Student: What surface does this minibinder cover on its target, a bacterial SH3b domain-containing protein?

Target: MLLGPVFASMASVGKENVNVRSAPSLKAEVLFQIRFGYPVEVEKTEGAWVQIKDWDNKTGWVYRSLINDKVQTALVIPELVNIRRGPGLKHEVVNQAESGEVYKIFEEKDGWVKIGYYLENEVIGWVRSDMVWGNESRPDHTAGK

Starting binder: MSESERLRRARYARIARAAGRAIRRAVRLEYPGASRRERHDIVYELVKEFAKKHGIPLEFFFQ

In silico complex, binder last:
Amino acid sequence: MLLGPVFASMASVGKENVNVRSAPSLKAEVLFQIRFGYPVEVEKTEGAWVQIKDWDNKTGWVYRSLINDKVQTALVIPELVNIRRGPGLKHEVVNQAESGEVYKIFEEKDGWVKIGYYLENEVIGWVRSDMVWGNESRPDHTAGK
Amino acid sequence: MSESERLRRARYARIARAAGRAIRRAVRLEYPGASRRERHDIVYELVKEFAKKHGIPLEFFFQ
């Protein structure tokens, strides 16, 4: 039996105050906490646990049911990012996002990410994919990790 | 969900986004030597305080 590389997938935290642990066990040390909407990269799965990695390259184990693999979110990295009406520099700037803000991802196209408000399920525009962390298309989190 | 509840939750979301933005800006200015991780953690503590003080559920303050 050949064990190929585990393909990482992007997900988001589906609950508030989620513990990230040193091992896939309720008895393991809590390393840090993450909150509703936080984007994570799922590195691997072990039973009821997933190993996640965040934007700061911190890793740990989270109970699988606390992660939402149906919703991806985008964490804004640079201090200020233009939000545009469409996917491309030719499109009008309609708003701005700031570092640390988190948005729901609705679509990715040609190096752009369609983002919006999670709770309202409301699209607000497009940002460059290289300005956020959490989208599926990023080359550095699609490598065989 | 009723129209009244939907409007209340939308108002909470708008307030939370504005407060979160203000807090993140203030932390960047007040802690210029802190790492990104350190600032993130300080912001979270301040967001929890704001949410508690104003009776807004913490879920509206993403991250």

Tutor: It covers strands and loops where acidic side chains mix with aromatic and aliphatic ones. Nothing here is measured; structures and outcomes alike are computed predictions. Each candidate is compared with the baseline, the best design so far. Residues belong to the binder unless I call them the target's.

Student: True or false: A13E+R24V strengthens binding.

Tutor: False; predicted binding gets far weaker. In helix 1, Arg24 forms a salt bridge with target Glu101, and Ala13 grazes target Glu120. The candidate cannot be placed reliably, perhaps because both replacements make the helix less positive beside an acidic surface.

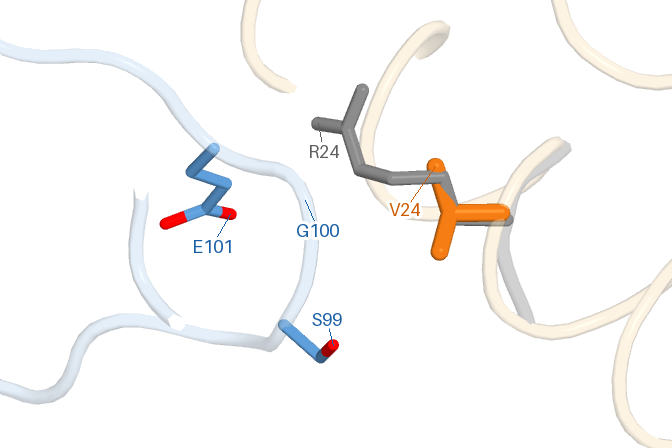
R24V overlaid on the baseline pose, with the old side chain gray, the new orange, and target Ser99, Gly100 and Glu101 blue. Here and below, any dashes link polar atoms that lie close in one sampled model; the discussion ignores those that don't recur across predictions.

Student: Is F60Y+F62N+Q63F expected to enhance or reduce affinity?

Tutor: It is expected to do neither, so the baseline stays. In helix 3, Tyr60 still rests against target Leu119, while Asn62 trades a largely hydrophobic patch around target Phe36 and Val102 for target Tyr103. Terminal Phe63 keeps the backbone hydrogen bond to target Arg35. Phe62 seems dispensable here.

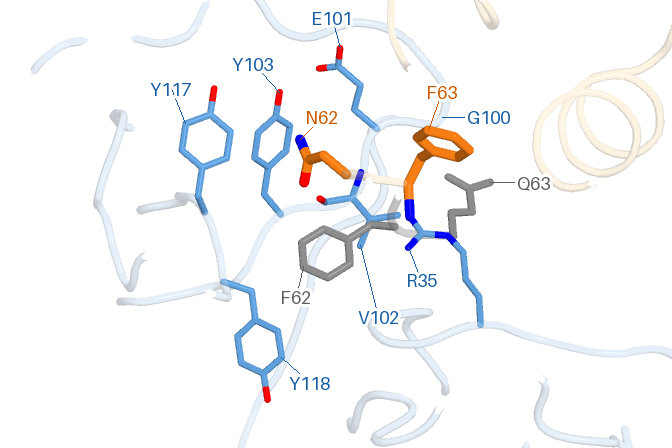
F62N+Q63F with target Arg35, Val102, Tyr103 and Tyr118.

Student: Should R37A+F62D go into affinity maturation?

Tutor: No; it is predicted to undermine binding severely, leaving no trustworthy pose. Arg37, in helix 2, pairs with target Asp54 and Asp56, which alanine cannot do. Asp62 also brings charge to a hydrophobic patch, so either replacement could be responsible.

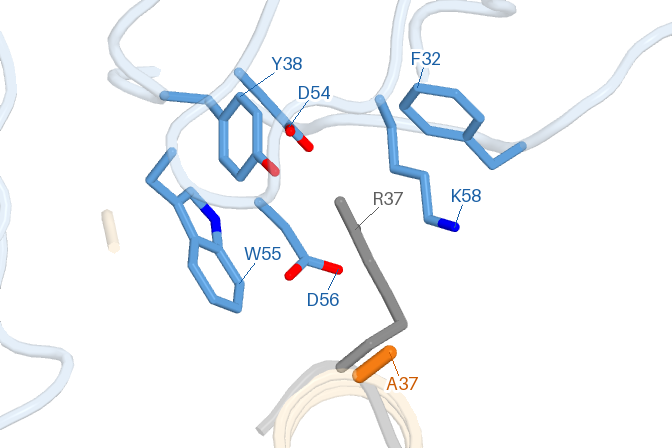
R37A overlaid on the baseline pose, with target Asp54, Trp55 and Asp56.

Student: Can R17Q+Q63W out-bind the baseline?

Tutor: No, it falls far short in the prediction, and its placement is uncertain. Glutamine lacks the charge that pairs helix 1's Arg17 with target Glu120, and tryptophan adds bulk near target Arg35. Their effects cannot be separated.

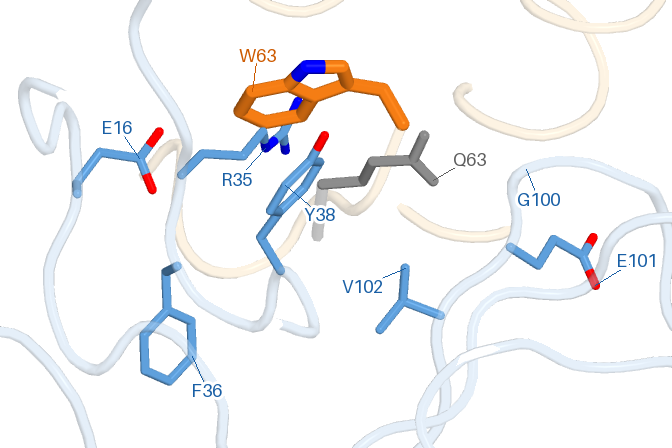
Q63W overlaid on the baseline pose, with target Arg35 and Tyr38.

Student: Explain what R24L+E59H does to binding.

Tutor: It greatly impairs modelled binding, and no dependable arrangement emerges. Leucine cannot reproduce Arg24's attraction to target Glu101, but helix 3's Glu59, which lies against target Phe36, changes too.

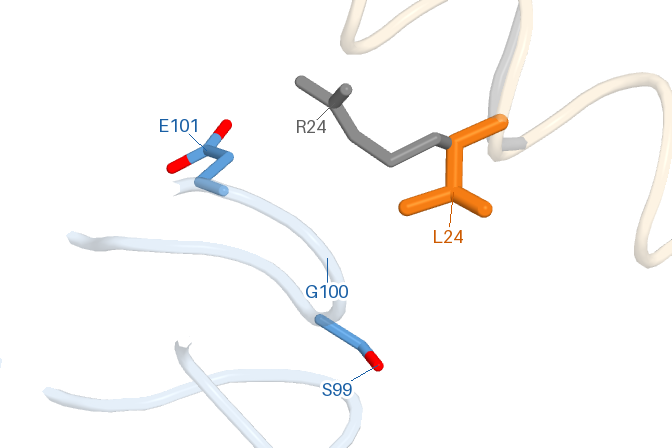
R24L overlaid on the baseline pose, with target Gly100 and Glu101.

Student: I'm curious whether R21Y+H40N+F61W holds the target more firmly.

Tutor: No, far less firmly by prediction, with no clear docking. In the baseline, Arg21 pairs with target Glu98 and Glu101, His40 leans on target Trp55, and Phe61's backbone bonds to target Arg35. Losing the arginine's charge is one plausible cause.

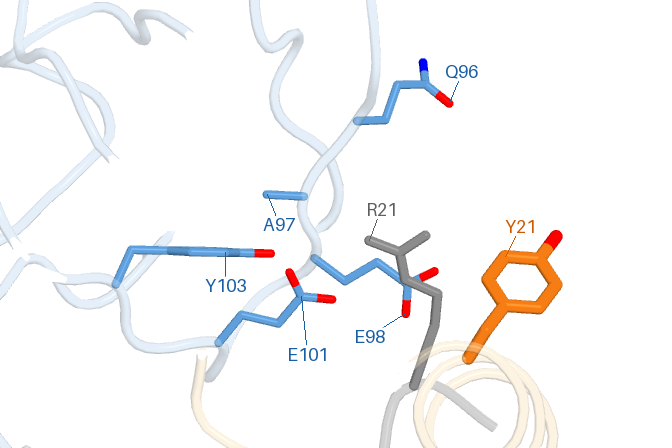
R21Y with target Gln96, Glu98 and Glu101.

Student: True or false: R24S+Y44K strengthens binding.

Tutor: False; computed binding is much weaker and the pose unresolved. Besides removing Arg24, this replaces helix 2's Tyr44, which hydrogen-bonds to target Glu16 and Asn17 and lies against target Arg35. Lysine might repel that arginine.

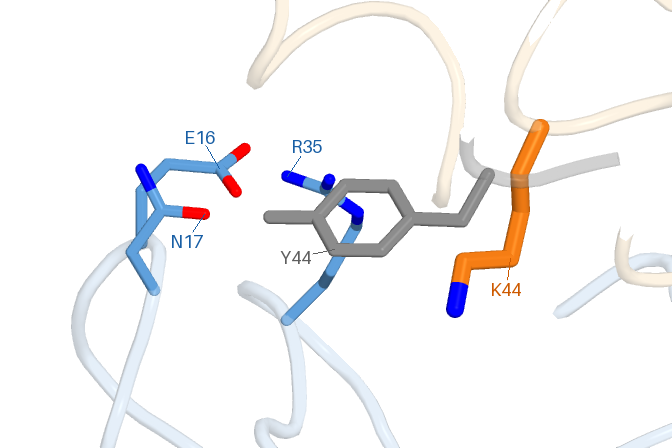
Y44K with target Glu16, Asn17 and Arg35.

Student: Would you expect R21G+R25E+R28E to raise or lower affinity?

Tutor: It is expected to lower it sharply, without a credible pose. All three helix 1 arginines form salt bridges with target Glu98. The glutamates probably turn attraction into repulsion, and glycine may loosen the helix.

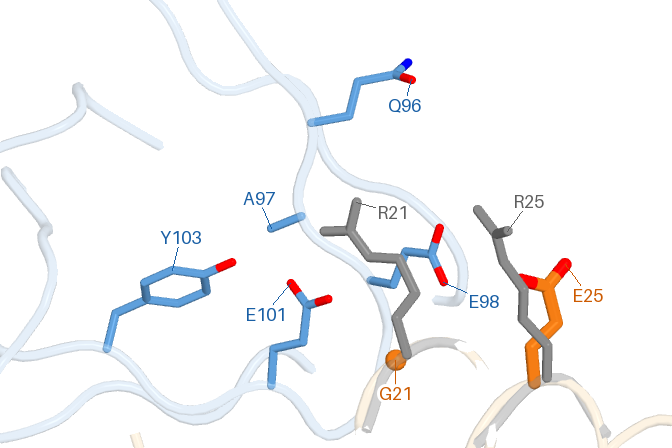
R21G+R25E overlaid on the baseline pose, with target Glu98 and Glu101.

Student: Does R36K+F62Y belong in affinity maturation?

Tutor: Yes; it boosts predicted binding and becomes the baseline. In helix 2, Lys36 keeps target Ile77 but leaves target Trp55, while Tyr62 moves from the hydrophobic patch to target Arg35. His40 gains hydrogen bonds to the target's Ser99 and Gly100 backbone, which may explain the gain. Salt bridges from Arg21 to target Glu98 and Arg24 to target Glu101 disappear, so neither looks essential.

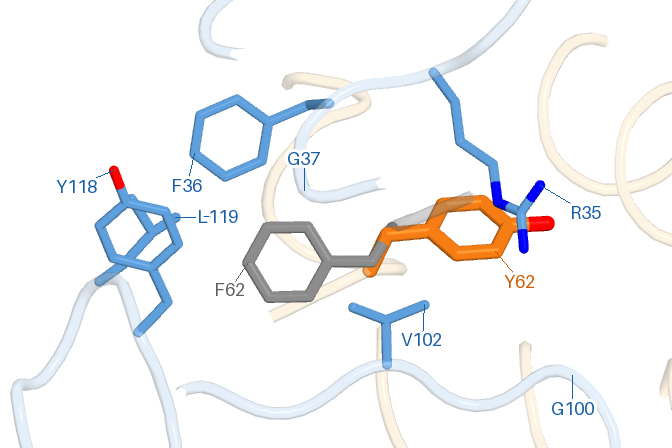
F62Y with target Arg35, Phe36, Val102 and Tyr118.

Student: Can R9A+Y44L+Y62Q out-bind this baseline?

Tutor: No, it is predicted to fall short. Ala9, in helix 1, loses a glancing touch on target Leu119. Leu44 still meets target Arg35 but cannot hydrogen-bond to target Asn17, and Gln62 shifts to target Tyr118. His40's hydrogen bonds also vanish, possibly outweighing contacts regained elsewhere.

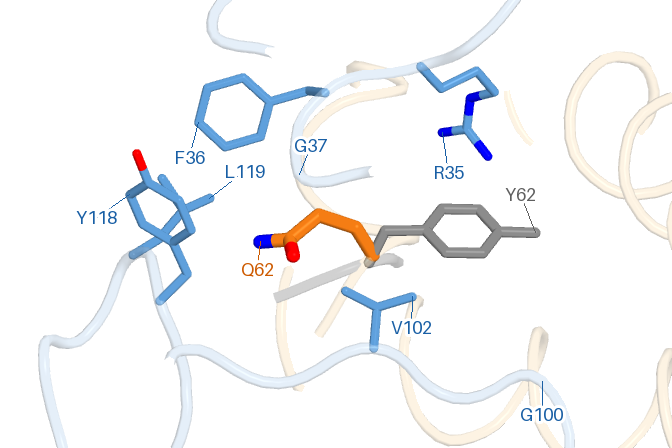
Y62Q with target Arg35, Phe36 and Tyr118.

Student: Explain how R37K+E59S affects binding.

Tutor: It badly impairs predicted binding, leaving the placement in doubt. Lysine keeps the charge, so target Asp54 and Asp56 may prefer arginine's broad, forked tip. However, Glu59's packing against target Phe36 and Leu119 is also at stake.

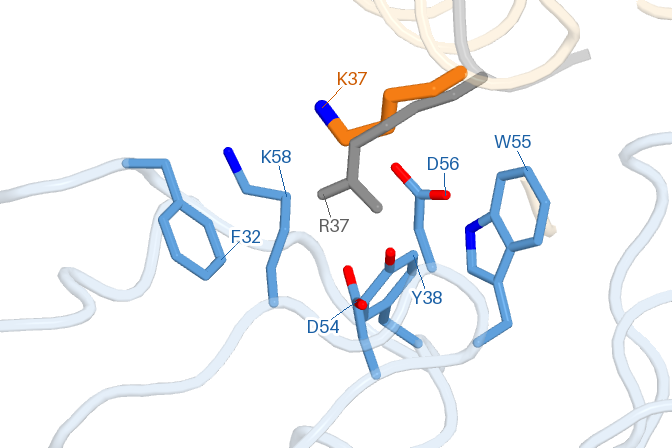
R37K with target Asp54, Trp55 and Asp56.

Student: I wonder whether L58M+Q63H grips the target more firmly.

Tutor: No, less firmly, as modelled. Met58, in helix 3, touches target Glu16 as leucine does. His63 exchanges a hydrogen bond to target Leu119's backbone for one to target Tyr118's, and nestles against target Glu101, Tyr103 and Tyr117. These contacts don't explain the decline.

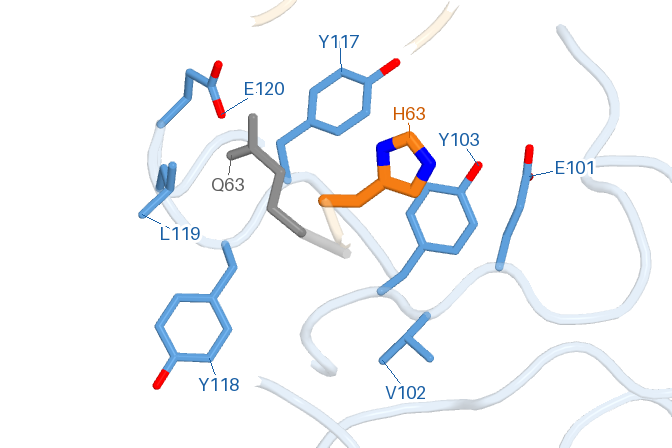
Q63H with target Tyr103, Tyr117, Tyr118 and Leu119.

Student: True or false: Y44W+E59P+Q63G strengthens binding.

Tutor: True, predicted binding improves, and all three carry forward. Trp44 stays against target Arg35, though the bond to target Asn17 goes. Pro59 keeps target Leu119 and removes a negative charge beside target Glu16. Gly63 gives up glutamine's hydrogen bond, while Lys36 regains target Trp55 and Tyr62 reaches target Phe36. Less repulsion and a broader ring may both help.

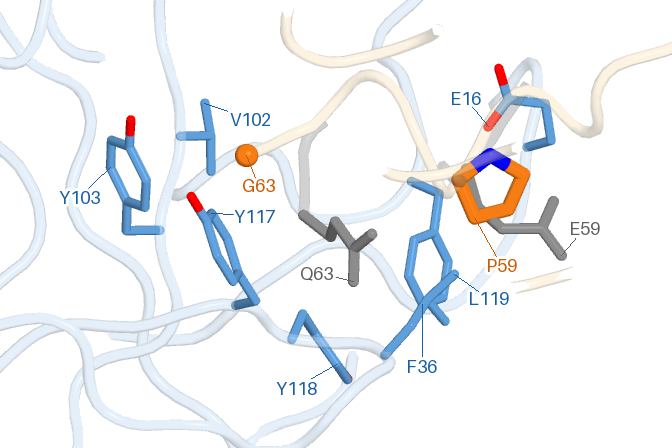
E59P+Q63G with target Glu16, Phe36, Tyr117 and Leu119.

Student: Is H40W+L58N likely to enhance or reduce affinity?

Tutor: It is expected to reduce it. Trp40 reaches target Leu75 and Ile77 but loses histidine's hydrogen bonds to target Ser99 and Gly100. Asn58 lets go of target Glu16, and the binder shifts. Extra bulk may be a poor substitute for those bonds.

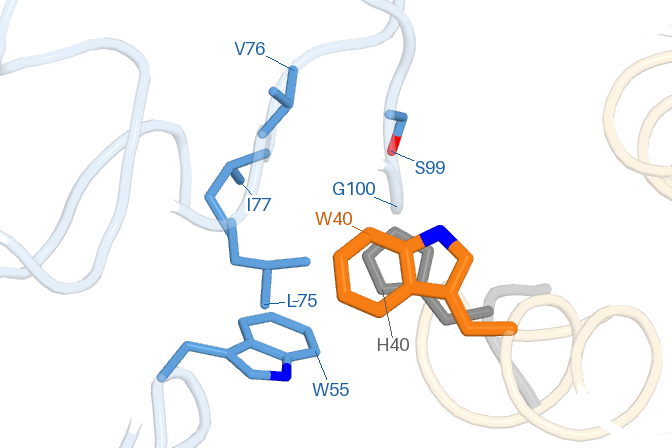
H40W with target Trp55, Leu75, Ile77, Ser99 and Gly100.

Student: Should affinity maturation include A18R+D41E?

Tutor: Yes; computed binding improves, making this the baseline. Neither position, in helices 1 and 2 respectively, touches the target steadily before or after. Lys48 gains a hydrogen bond to target Asn17, and Tyr62's backbone gains one to target Arg35, so the benefit may be indirect.

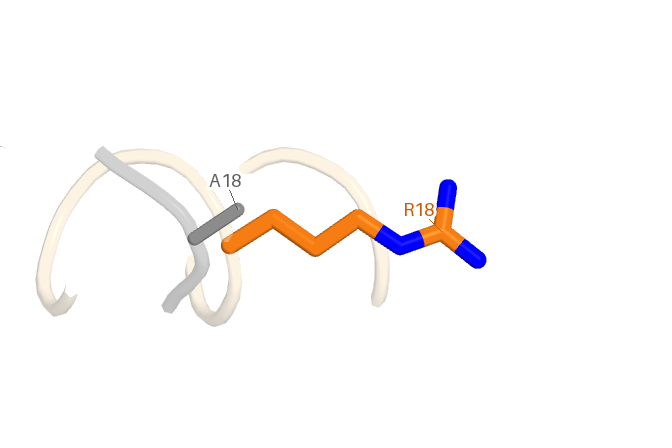
A18R, with no target residue close enough to draw.

Student: Can R25L+R37E out-bind the baseline?

Tutor: No, it is predicted to fall far short, with no convincing pose. Leucine cannot keep Arg25's salt bridge to target Glu98, and Glu37 would face target Asp54 and Asp56, probably repelling them.

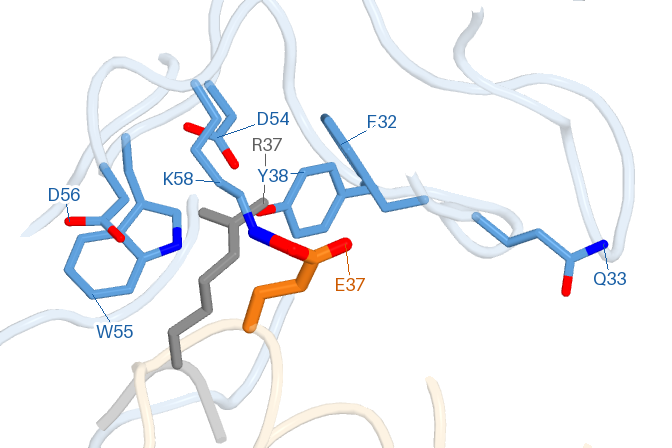
R37E with target Asp54, Trp55, Asp56 and Lys58.

Student: Explain what R21Y+F61D does to binding.

Tutor: It strongly impairs modelled binding. Tyr21 only brushes target Glu101, losing arginine's salt bridge there and its hydrogen bond to target Gln96's backbone. The binder shifts, and although Asp61 bonds to the backbone of target Tyr118 and Leu119, Phe60 loses target Leu119 and Tyr62 loses its bond to target Arg35.

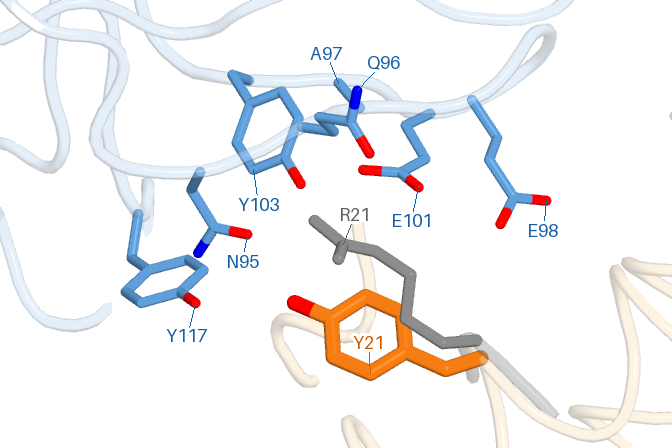
R21Y with target Gln96, Glu98 and Glu101.

Student: Which design comes out best overall?

Tutor: The one carrying A18R+R36K+D41E+Y44W+E59P+F62Y+Q63G. It is predicted to bind far better than the start, with a confidently modelled interface.

Its sequence: MSESERLRRARYARIARRAGRAIRRAVRLEYPGASKRERHEIVWELVKEFAKKHGIPLPFFYG

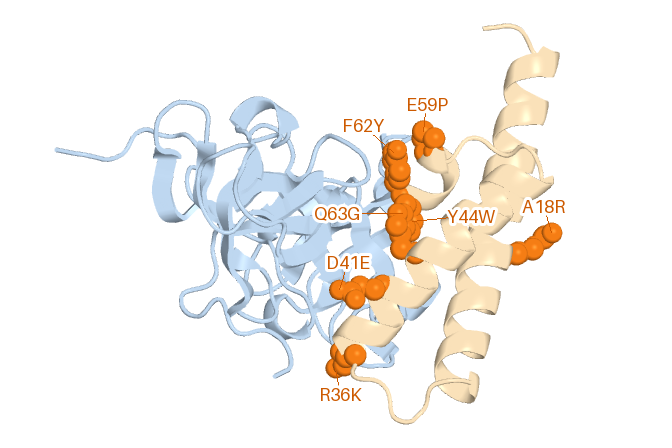
The final complex, with the target pale blue, the binder pale orange and side chains that differ from the start as orange spheres.

Student: What does this target want from a binder?

Tutor: The predictions favor arginines facing its acids: Arg17 at target Glu120; Arg21, Arg25 and Arg28 around target Glu101, Glu98 and Glu79; and Arg37 at target Asp54 and Asp56. Along helix 2, they favor Lys36 beside target Trp55 and Ile77, a compact hydrogen-bonding His40, an aromatic ring at 44 against target Arg35, and Lys48 reaching target Asn17. In helix 3, nonpolar Pro59 and Phe60 cover target Leu119, Leu58 meets target Glu16, and Tyr62 meets target Phe36. Gly63 needs only its backbone to bond with target Tyr118.

Because replacements always come in groups, each preference is an inference. Still, the predictions argue against acids at 25, 28 or 37, even lysine at 37, extra bulk at 40, and replacing Arg21 or Arg24 with uncharged residues.